The target was PasA, a protein from Gammaproteobacteria, and the sequence used may represent just one domain of it. Its binding site was a largely helical surface, rich in aromatic and aliphatic side chains and bordered by loops.

Target sequence: MSRMVRDSQVSGLRERLWFGQWMLRQLQAGTAKGSPRGELLALRGAVIFHLYSAVVGLARQALKGQPELLSAPKISLADIEMAATSAGVDSPELQLLSQARSDRNDVMFWLEQEALGLFAASGMARRPQAPAENSLAMAAEDPYAILAHGDLERLEQCCQRVQVLLQDATTLMEEW

The starting design was a 67-residue minibinder: DFFMAFLTEEQREVYEKAQELLDNGDDDKALELVREAIKNAKDDADKNVLMIMYYMVKALIAYKRRQ

Predicted structure:
């Protein structure tokens, strides 16, 4: 039995959400008891990664009827949207994800921006963008400012948002 | 695997070895393998990816124990 077959069985969308939720619980507990901030940053990055991977997996599932579109690695929602558009594939899931990605008030917009930041050269220690120079100067003085309490609430909202998206998709597919 | 798509060839080898160790029940060795890779990381980008891998392996262990 090949490793790729086992990886496919483990990488189910609900398992990705479970991993994200588990890591969020570790991040919340570590924050409350003052765990080392480098550890908290790694946990934060892991939460974002798993939640985004679940959403990408949902988008990939919308293309399962045309597996040739998935033969090359598609690691972002933008890659999947481009492939679907080029092939003329249209689905309720892809339309919902496209709308969420473009709405700056949707938590999915925030999640995608954070996930893309994880893959940049700065990685998990990516600092939030500040709208003003004074904000940039203050952010530069505290590299761990990104661990503010507001981020934990935003990450919890992301978990809930992903759960709803997966529930809606499974309702359409009649899961048992 | 989605995570595999983000890995360099060298990082992929570490992850595959860790997964083999997990399949064999050698959970502590899997964590140690990734911890050693973090220690020997080439730069901050490499280290960040390997730190995510470390918590992925920990989550896989936790998932196994709840099964």
């Amino acid at each position: 039995m090949s490793r790729m077959v086992r990886d496919s069985q483990v990488s189910g969308l609900r398992e990705r959400l479970w991993f994200g939720q588990w890591m969020l619980r570790q991040l919340q507990a570590g924050t409350a008891k003052g765990s080392p901030r480098g550890e908290l940053l790694a946990l934060r990055g892991a939460v974002i990664f798993h939640l985004y991977s679940a959403v990408v997996g949902l988008a990939r599932q919308a293309l399962k009827g045309q597996p040739e579109l998935l033969s090359a690695p598609k690691i972002s929602l933008a890659d999947i949207e481009m492939a679907a558009t080029s092939a003329g594939v249209d689905s309720p899931e892809l339309q919902l994800l496209s709308q969420a990605r473009s709405d700056r008030n949707d938590v999915m917009f925030w999640l995608e921006q954070e996930a893309l930041g994880l893959f940049a050269a700065s990685g998990m220690a990516r600092r939030p963008q500040a709208p003003a120079e004074n904000s940039l100067a203050m952010a530069a003085e505290d590299p761990y400012a990104i661990l503010a309490h507001g981020d934990l609430e935003r990450l919890e909202q992301c978990c809930q948002r992903v759960q709803v998206l997966l529930q809606d998709a499974t309702t359409l597919m009649e899961e048992w | 695997d989605f995570f595999m798509a983000f890995l360099t060839e060298e990082q992929r080898e570490v992850y595959e070895k860790a997964q083999e160790l997990l399949d064999n029940g050698d959970d502590d060795k899997a964590l140690e393998l990734v911890r050693e890779a973090i220690k020997n990381a080439k730069d901050d980008a490499d280290k960040n990816v390997l730190m995510i891998m470390y918590y992925m392996v920990k989550a896989l262990i936790a998932y196994k124990r709840r099964q």

The starting binder met the target through two helices. From helix 1, Phe2, Phe3 and Phe6 gathered around the target's Phe49. Helix 4 lay across the target's Trp18, Phe19, Trp22 and neighboring residues, with binder Tyr55 and Tyr63 hydrogen-bonded to target Glu39 and Glu15, respectively. All structures and binding outcomes here were computed from modeled interfaces, not measured.

Round 1 made the change Q19H in binder helix 2, where Gln19 had no consistent contact with the target. Following this change, the binder was predicted to hold the target about as tightly as the starting design. His19 found no lasting partner either, probably because the position lay away from the binding face. The change was not kept.

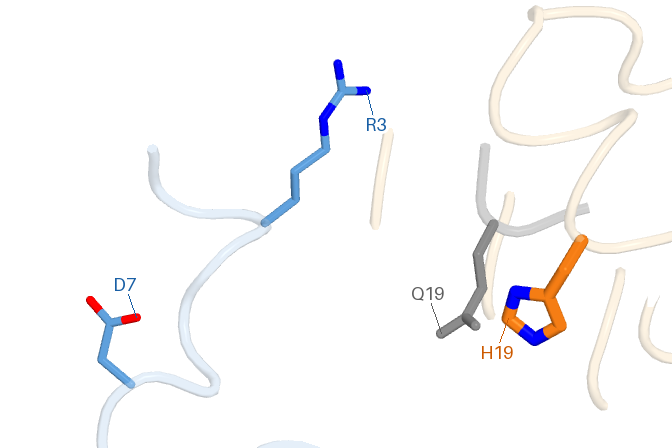
Q19H near target Arg3 and Asp7, with the old side chain in gray, the new one in orange and target residues in blue. Throughout, dashed lines are the polar contacts of just the one model drawn; the text goes by what most predictions agree on, which may be fewer bonds.

Round 2 tried F3Q in helix 1, where Phe3 had rested against the target's Phe49. Given this change, the binder was expected to bind much like the best design so far. The pose shifted, and Gln3 only grazed target Arg16 and His50. Giving up an aromatic contact at little apparent cost suggested that this ring was dispensable, though the shift complicated that reading. Phe3 stayed.

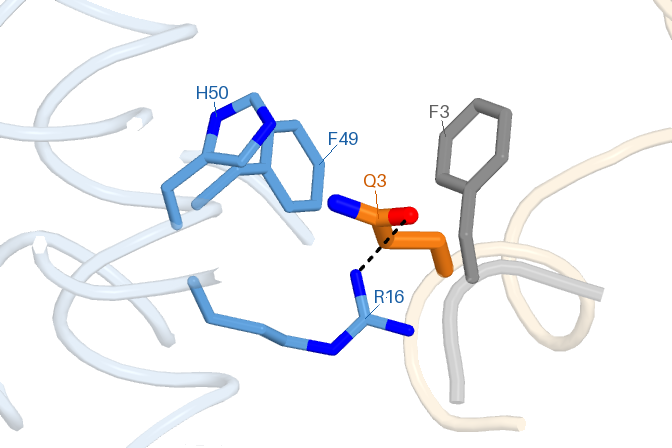
F3Q with target Arg16, Phe49 and His50.

Round 3 introduced N48H in helix 4, where Asn48 had made no stable contact with the target. The modeled complex suggested tighter binding than with the best design so far. His48 lay against target Leu41, and binder Phe2 picked up target Tyr52. The larger, flat imidazole probably covered nonpolar surface that the short amide had left open. This variant became the best design so far.

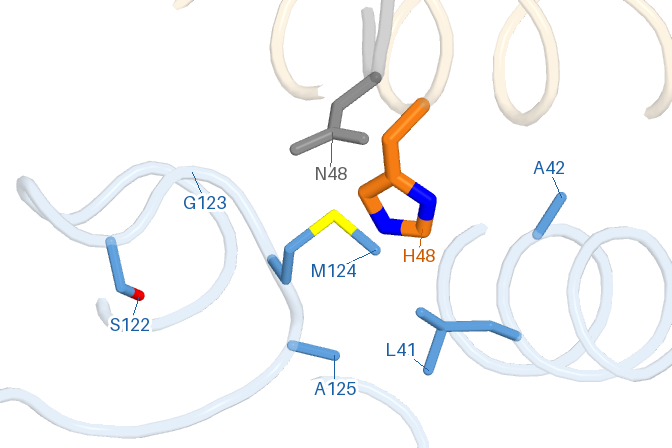
N48H with target Leu41, Ala42 and the loop from Ser122 to Ala125.

Round 4 tested D1L at the binder's N-terminus, where Asp1 had no regular partner on the target. The predicted binding was essentially unchanged from the best design so far. Leu1 just brushed target Arg16. A hydrophobic side chain at a loose chain end, beside a charged residue, probably had little to bury itself against. The change was dropped.

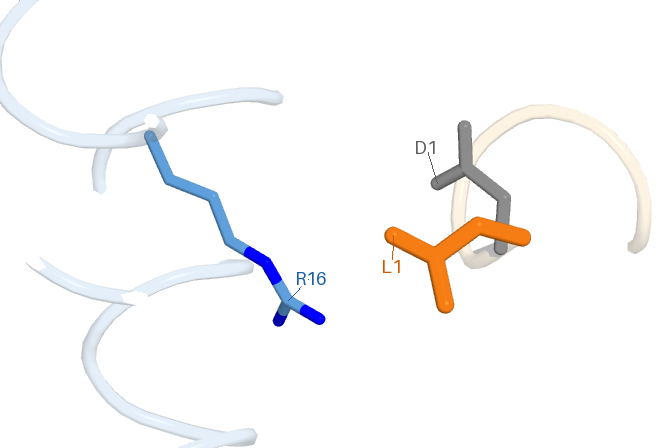
D1L with target Arg16, the old binder laid onto the new pose.

Round 5 returned to binder Phe3, which sat against target Phe49, with F3H. In silico, the variant's affinity was on par with the best design so far. His3 kept the Phe49 contact, but the pose moved. Binder Ala5 reached target Ile75 and binder Met51 reached target Ala42, while binder Tyr55 lost target Met23. Taken with the glutamine result, this suggested that position 3 tolerated polar side chains, with the binder settling differently around them. Phe3 was again retained.

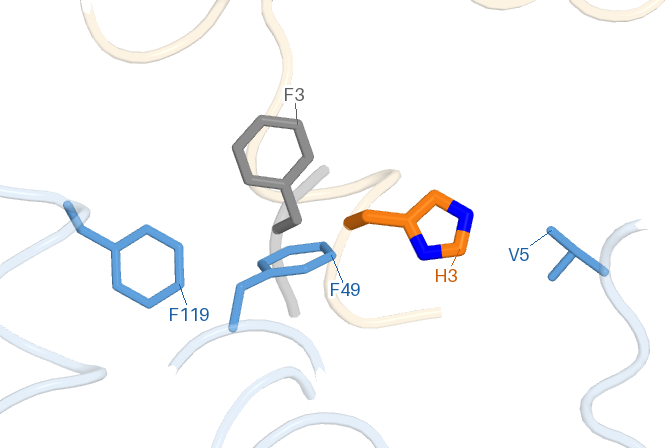
F3H with target Val5, Phe49 and Phe119.

Round 6 made I52L in helix 4, where Ile52 had covered the target's Ala42 and Ala46. After this change, the binder was predicted to bind about as tightly as the best design so far. Leu52 lay over target Gly45 and Ala46 instead, and binder Phe2 gained target Val56. The shallow surface formed by these small target residues seemed to accept either aliphatic isomer, since the two had the same volume. Ile52 remained.

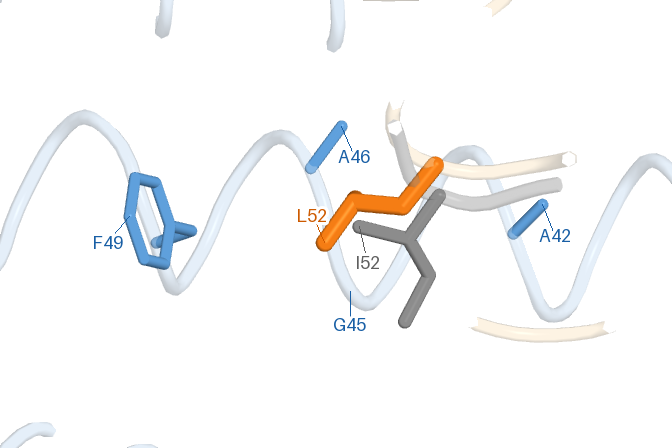
I52L with target Ala42, Gly45, Ala46 and Phe49.

Round 7 tried A45L, also in helix 4, where Ala45 had only skimmed the target's Gly123. With leucine there, the binder was expected to bind neither better nor worse than the best design so far. Leu45 reached Ser122 and Met124 in the target loop, and binder His48 added target Ala42. Contacts with a loop at the rim may have been too exposed to add much. The change was not adopted.

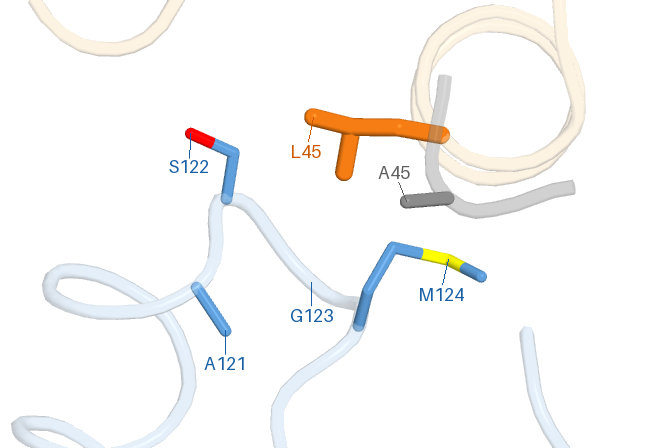
A45L with the target loop from Ala121 to Met124.

Round 8 introduced A62M toward the end of helix 4, where Ala62 had touched the target's Trp22. The model suggested no real change in binding relative to the best design so far. Met62 spanned target Trp18 and Trp22, and binder Phe6 gained target Leu118, but binder Tyr55 lost target Met23. Methionine generally sits well against aromatic rings, so the gains and the loss may have offset each other. Ala62 was kept.

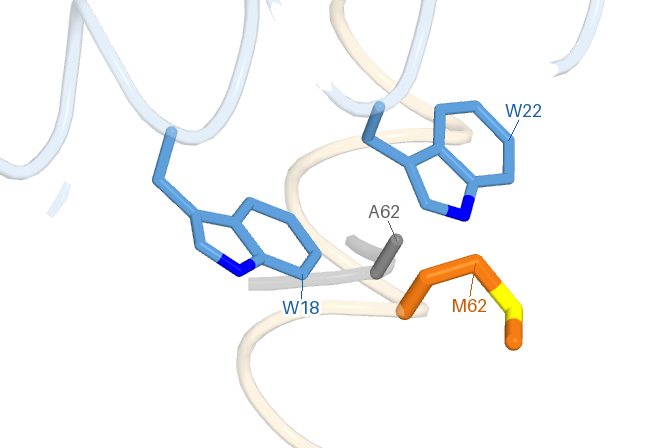
A62M with target Trp18 and Trp22.

Round 9 tested R66K, where binder Arg66 had lain along the target's Trp18. The prediction put binding level with the best design so far. Lys66 kept that contact, plausibly because both long, positively charged side chains could lie across an indole ring. Elsewhere, binder Asp1 formed a salt bridge with target Arg16, binder Phe2 met target Val56, and binder Val49 met target Ser122, with no evident net benefit. Arg66 stayed.

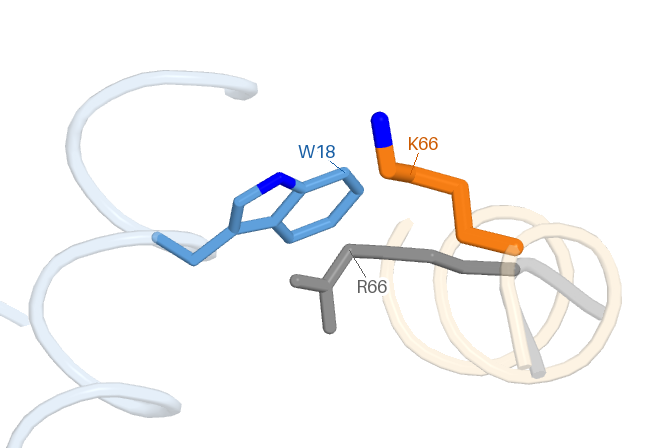
R66K with target Trp18.

Round 10 made Y63R in helix 4, where Tyr63 had contacted the target's Glu15, Trp18 and Phe19. The variant's computed affinity was comparable to that of the best design so far. Arg63 formed a salt bridge with Glu15 and still touched Phe19, but no longer Trp18, while binder Phe2 gained target Val56. The charge pair may only have made up for the lost aromatic contact. The change was set aside.

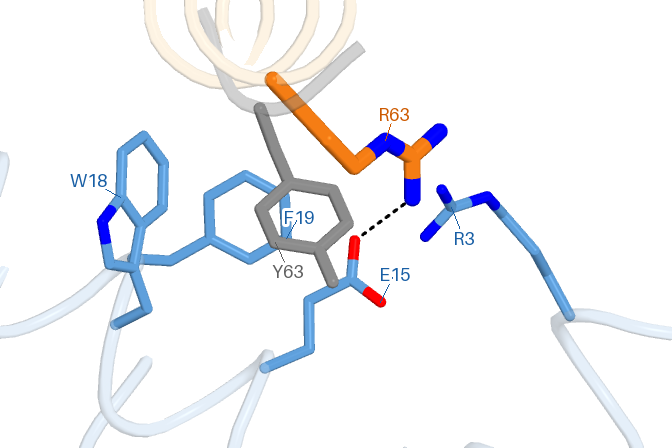
Y63R with target Arg3, Glu15, Trp18 and Phe19.

Round 11 tried Y63H, replacing the same binder tyrosine beside target Glu15, Trp18 and Phe19. Following this change, predicted binding again matched the best design so far. His63 retained those neighbors and hydrogen-bonded to Glu15. Tyrosine, arginine and histidine each combine a flat group with a hydrogen-bond donor, which may explain why they served equally beside an acid and aromatic rings. Tyr63 remained.

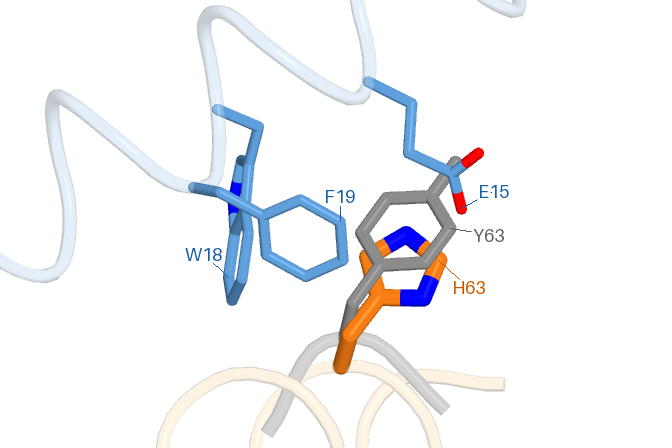
Y63H with target Glu15, Trp18 and Phe19.

Round 12 introduced A59G in helix 4, where the methyl group of Ala59 had sat against the target's Trp22 and Met23. Given this change, the binder was expected to bind far better than the best design so far. Gly59 came only lightly into contact with target Trp18, Phe19, Trp22 and Met23, and binder Phe2 gained target Val56. These contacts alone did not explain so large a gain, especially as glycine usually destabilizes a helix. One possibility was that even a methyl group had crowded the bulky target residues, and that removing it let the helix seat better. The variant, carrying N48H and A59G, became the best design so far.

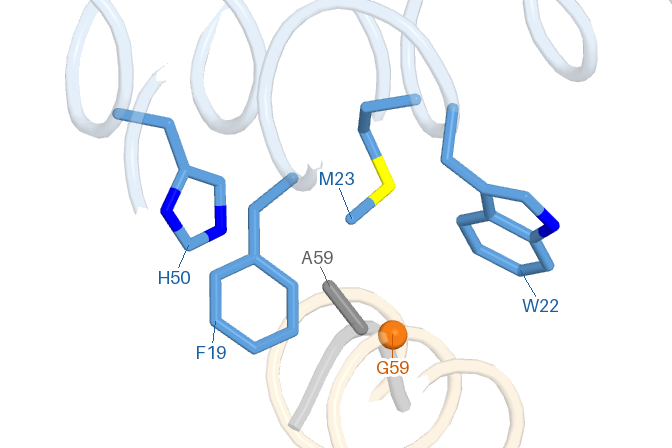
A59G with target Phe19, Trp22, Met23 and His50.

Round 13 tested F6H in helix 1, where Phe6 had nestled among the target's Phe49, Ile75 and Phe119. The modeled complex pointed to looser binding than with the best design so far. His6 kept Ile75 and Phe119 but lost Phe49. Binder Phe2 traded target Val56 for Ala115, and binder Tyr63 lost its hydrogen bond to target Glu15. New contacts from binder Ala5 to target Ile75 and from binder Ile52 to target Phe49 did not compensate. A smaller, polar ring probably suited this hydrophobic cluster poorly, and Phe6 was retained.

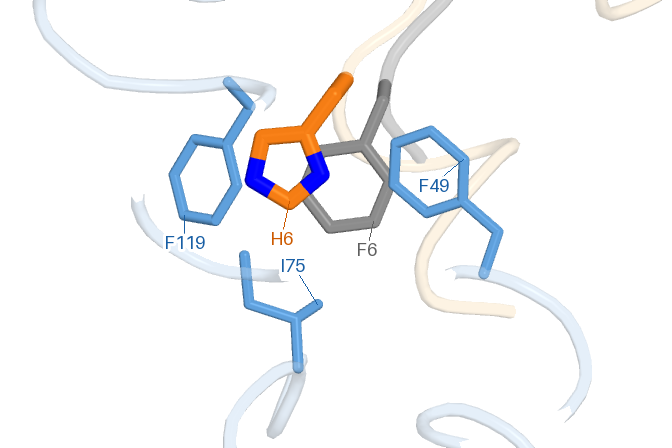
F6H with target Phe49, Ile75 and Phe119.

Round 14 made H48L, where binder His48 had leaned on the target's Leu41. Binding was predicted to be about the same as for the best design so far. Leu48 preserved the Leu41 contact, and binder Ile52 added target Gly45 and Phe49. Since histidine and leucine both reached Leu41 and asparagine had not, covering that residue seemed to matter more than any chemistry particular to imidazole. His48 stayed.

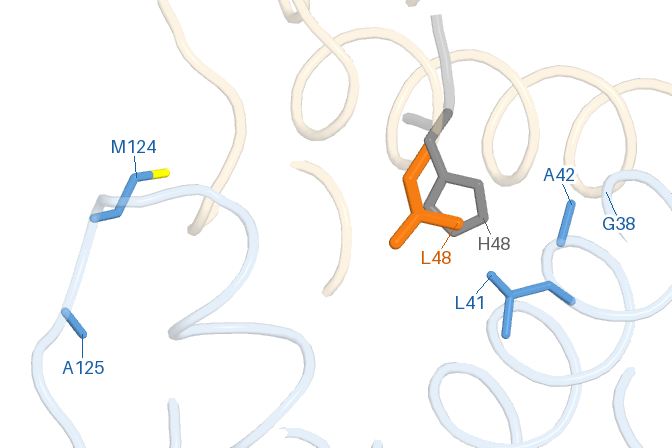
H48L with target Gly38, Leu41, Ala42, Met124 and Ala125.

Round 15 tried M56F in the middle of helix 4, where Met56 had touched the target's Phe49 and His50. In silico, affinity improved over the best design so far. Phe56 held on to both and added target Ala46, while binder Phe3 gained target Met124. A broad, rigid ring probably filled the space beside the target's rings more fully than the flexible methionine had. M56F joined N48H and A59G in the best design so far.

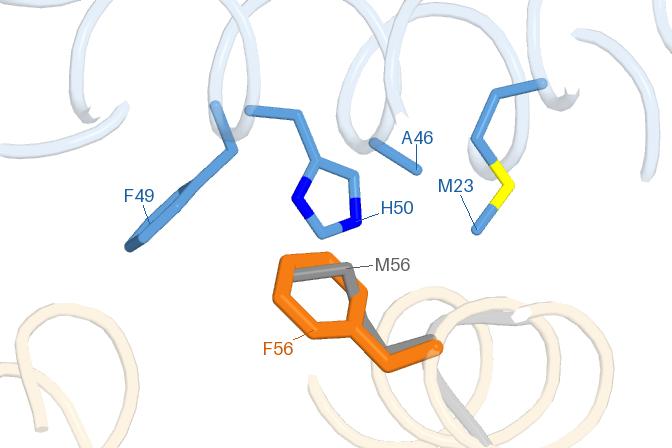
M56F with target Met23, Ala46, Phe49 and His50.

Round 16 introduced I52F, one helical turn away, where binder Ile52 had covered target Ala42 and Ala46. Following this change, the binder was predicted to bind far less tightly than the best design so far. Phe52 spread over target Gly45, Ala46, Phe49, Met124 and Ala125, but its neighbors paid for it. Binder His48 left target Leu41 for Ala125, binder Tyr55 lost target Ala42, and binder Phe56 lost target Ala46. The ring was probably too bulky for a spot that had accepted isoleucine and leucine, and so disturbed the fit along the helix. The change was discarded.

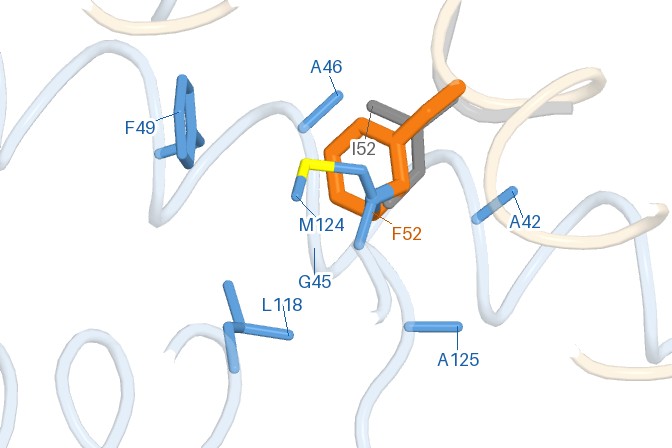
I52F with target Ala42, Gly45, Ala46, Phe49, Leu118, Met124 and Ala125.

The best design overall came from round 15 and carried N48H, A59G and M56F. Its interface was modeled with confidence, and it was predicted to bind far better than the starting design.

Final sequence: DFFMAFLTEEQREVYEKAQELLDNGDDDKALELVREAIKNAKDDADKHVLMIMYYFVKGLIAYKRRQ

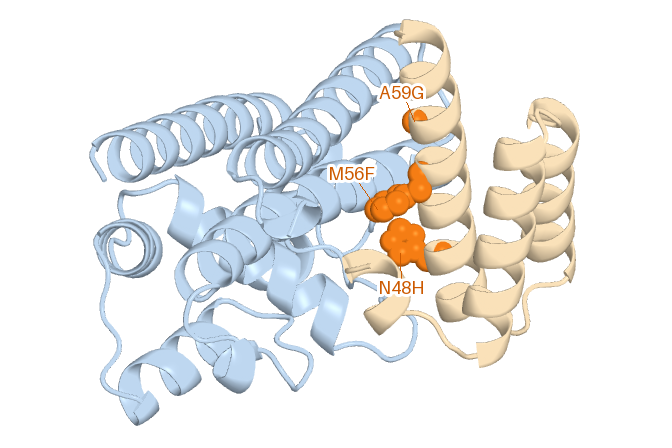
The whole final complex, with the target in pale blue, the binder in pale orange and the side chains that differ from the start as orange spheres.

The predictions favored a mostly hydrophobic interface with side chains sized closely to the target. On binder helix 1, Phe2 and Phe6 covered the target patch around Phe49, Ile75 and Phe119, and position 6 preferred phenylalanine to histidine, while position 3 was more forgiving. On binder helix 4, the models favored histidine or leucine at 48 to reach target Leu41, isoleucine or leucine at 52 over target Ala46, phenylalanine at 56 beside target Phe49 and His50, and glycine at 59 facing target Trp22 and Met23. Binder Tyr55 and Leu60, which were never varied, covered the target around Leu43 and Phe19, respectively. Binder position 63 accepted tyrosine, histidine or arginine next to target Glu15, and position 66 accepted arginine or lysine against target Trp18.

The predictions argued against a polar ring at binder position 6, a bulky ring at 52 and even a methyl group at 59. Larger hydrophobic side chains at binder positions 1, 45 and 62 brought no predicted benefit, so a close fit along the center of helix 4 appeared to matter more than extra contacts at the edges.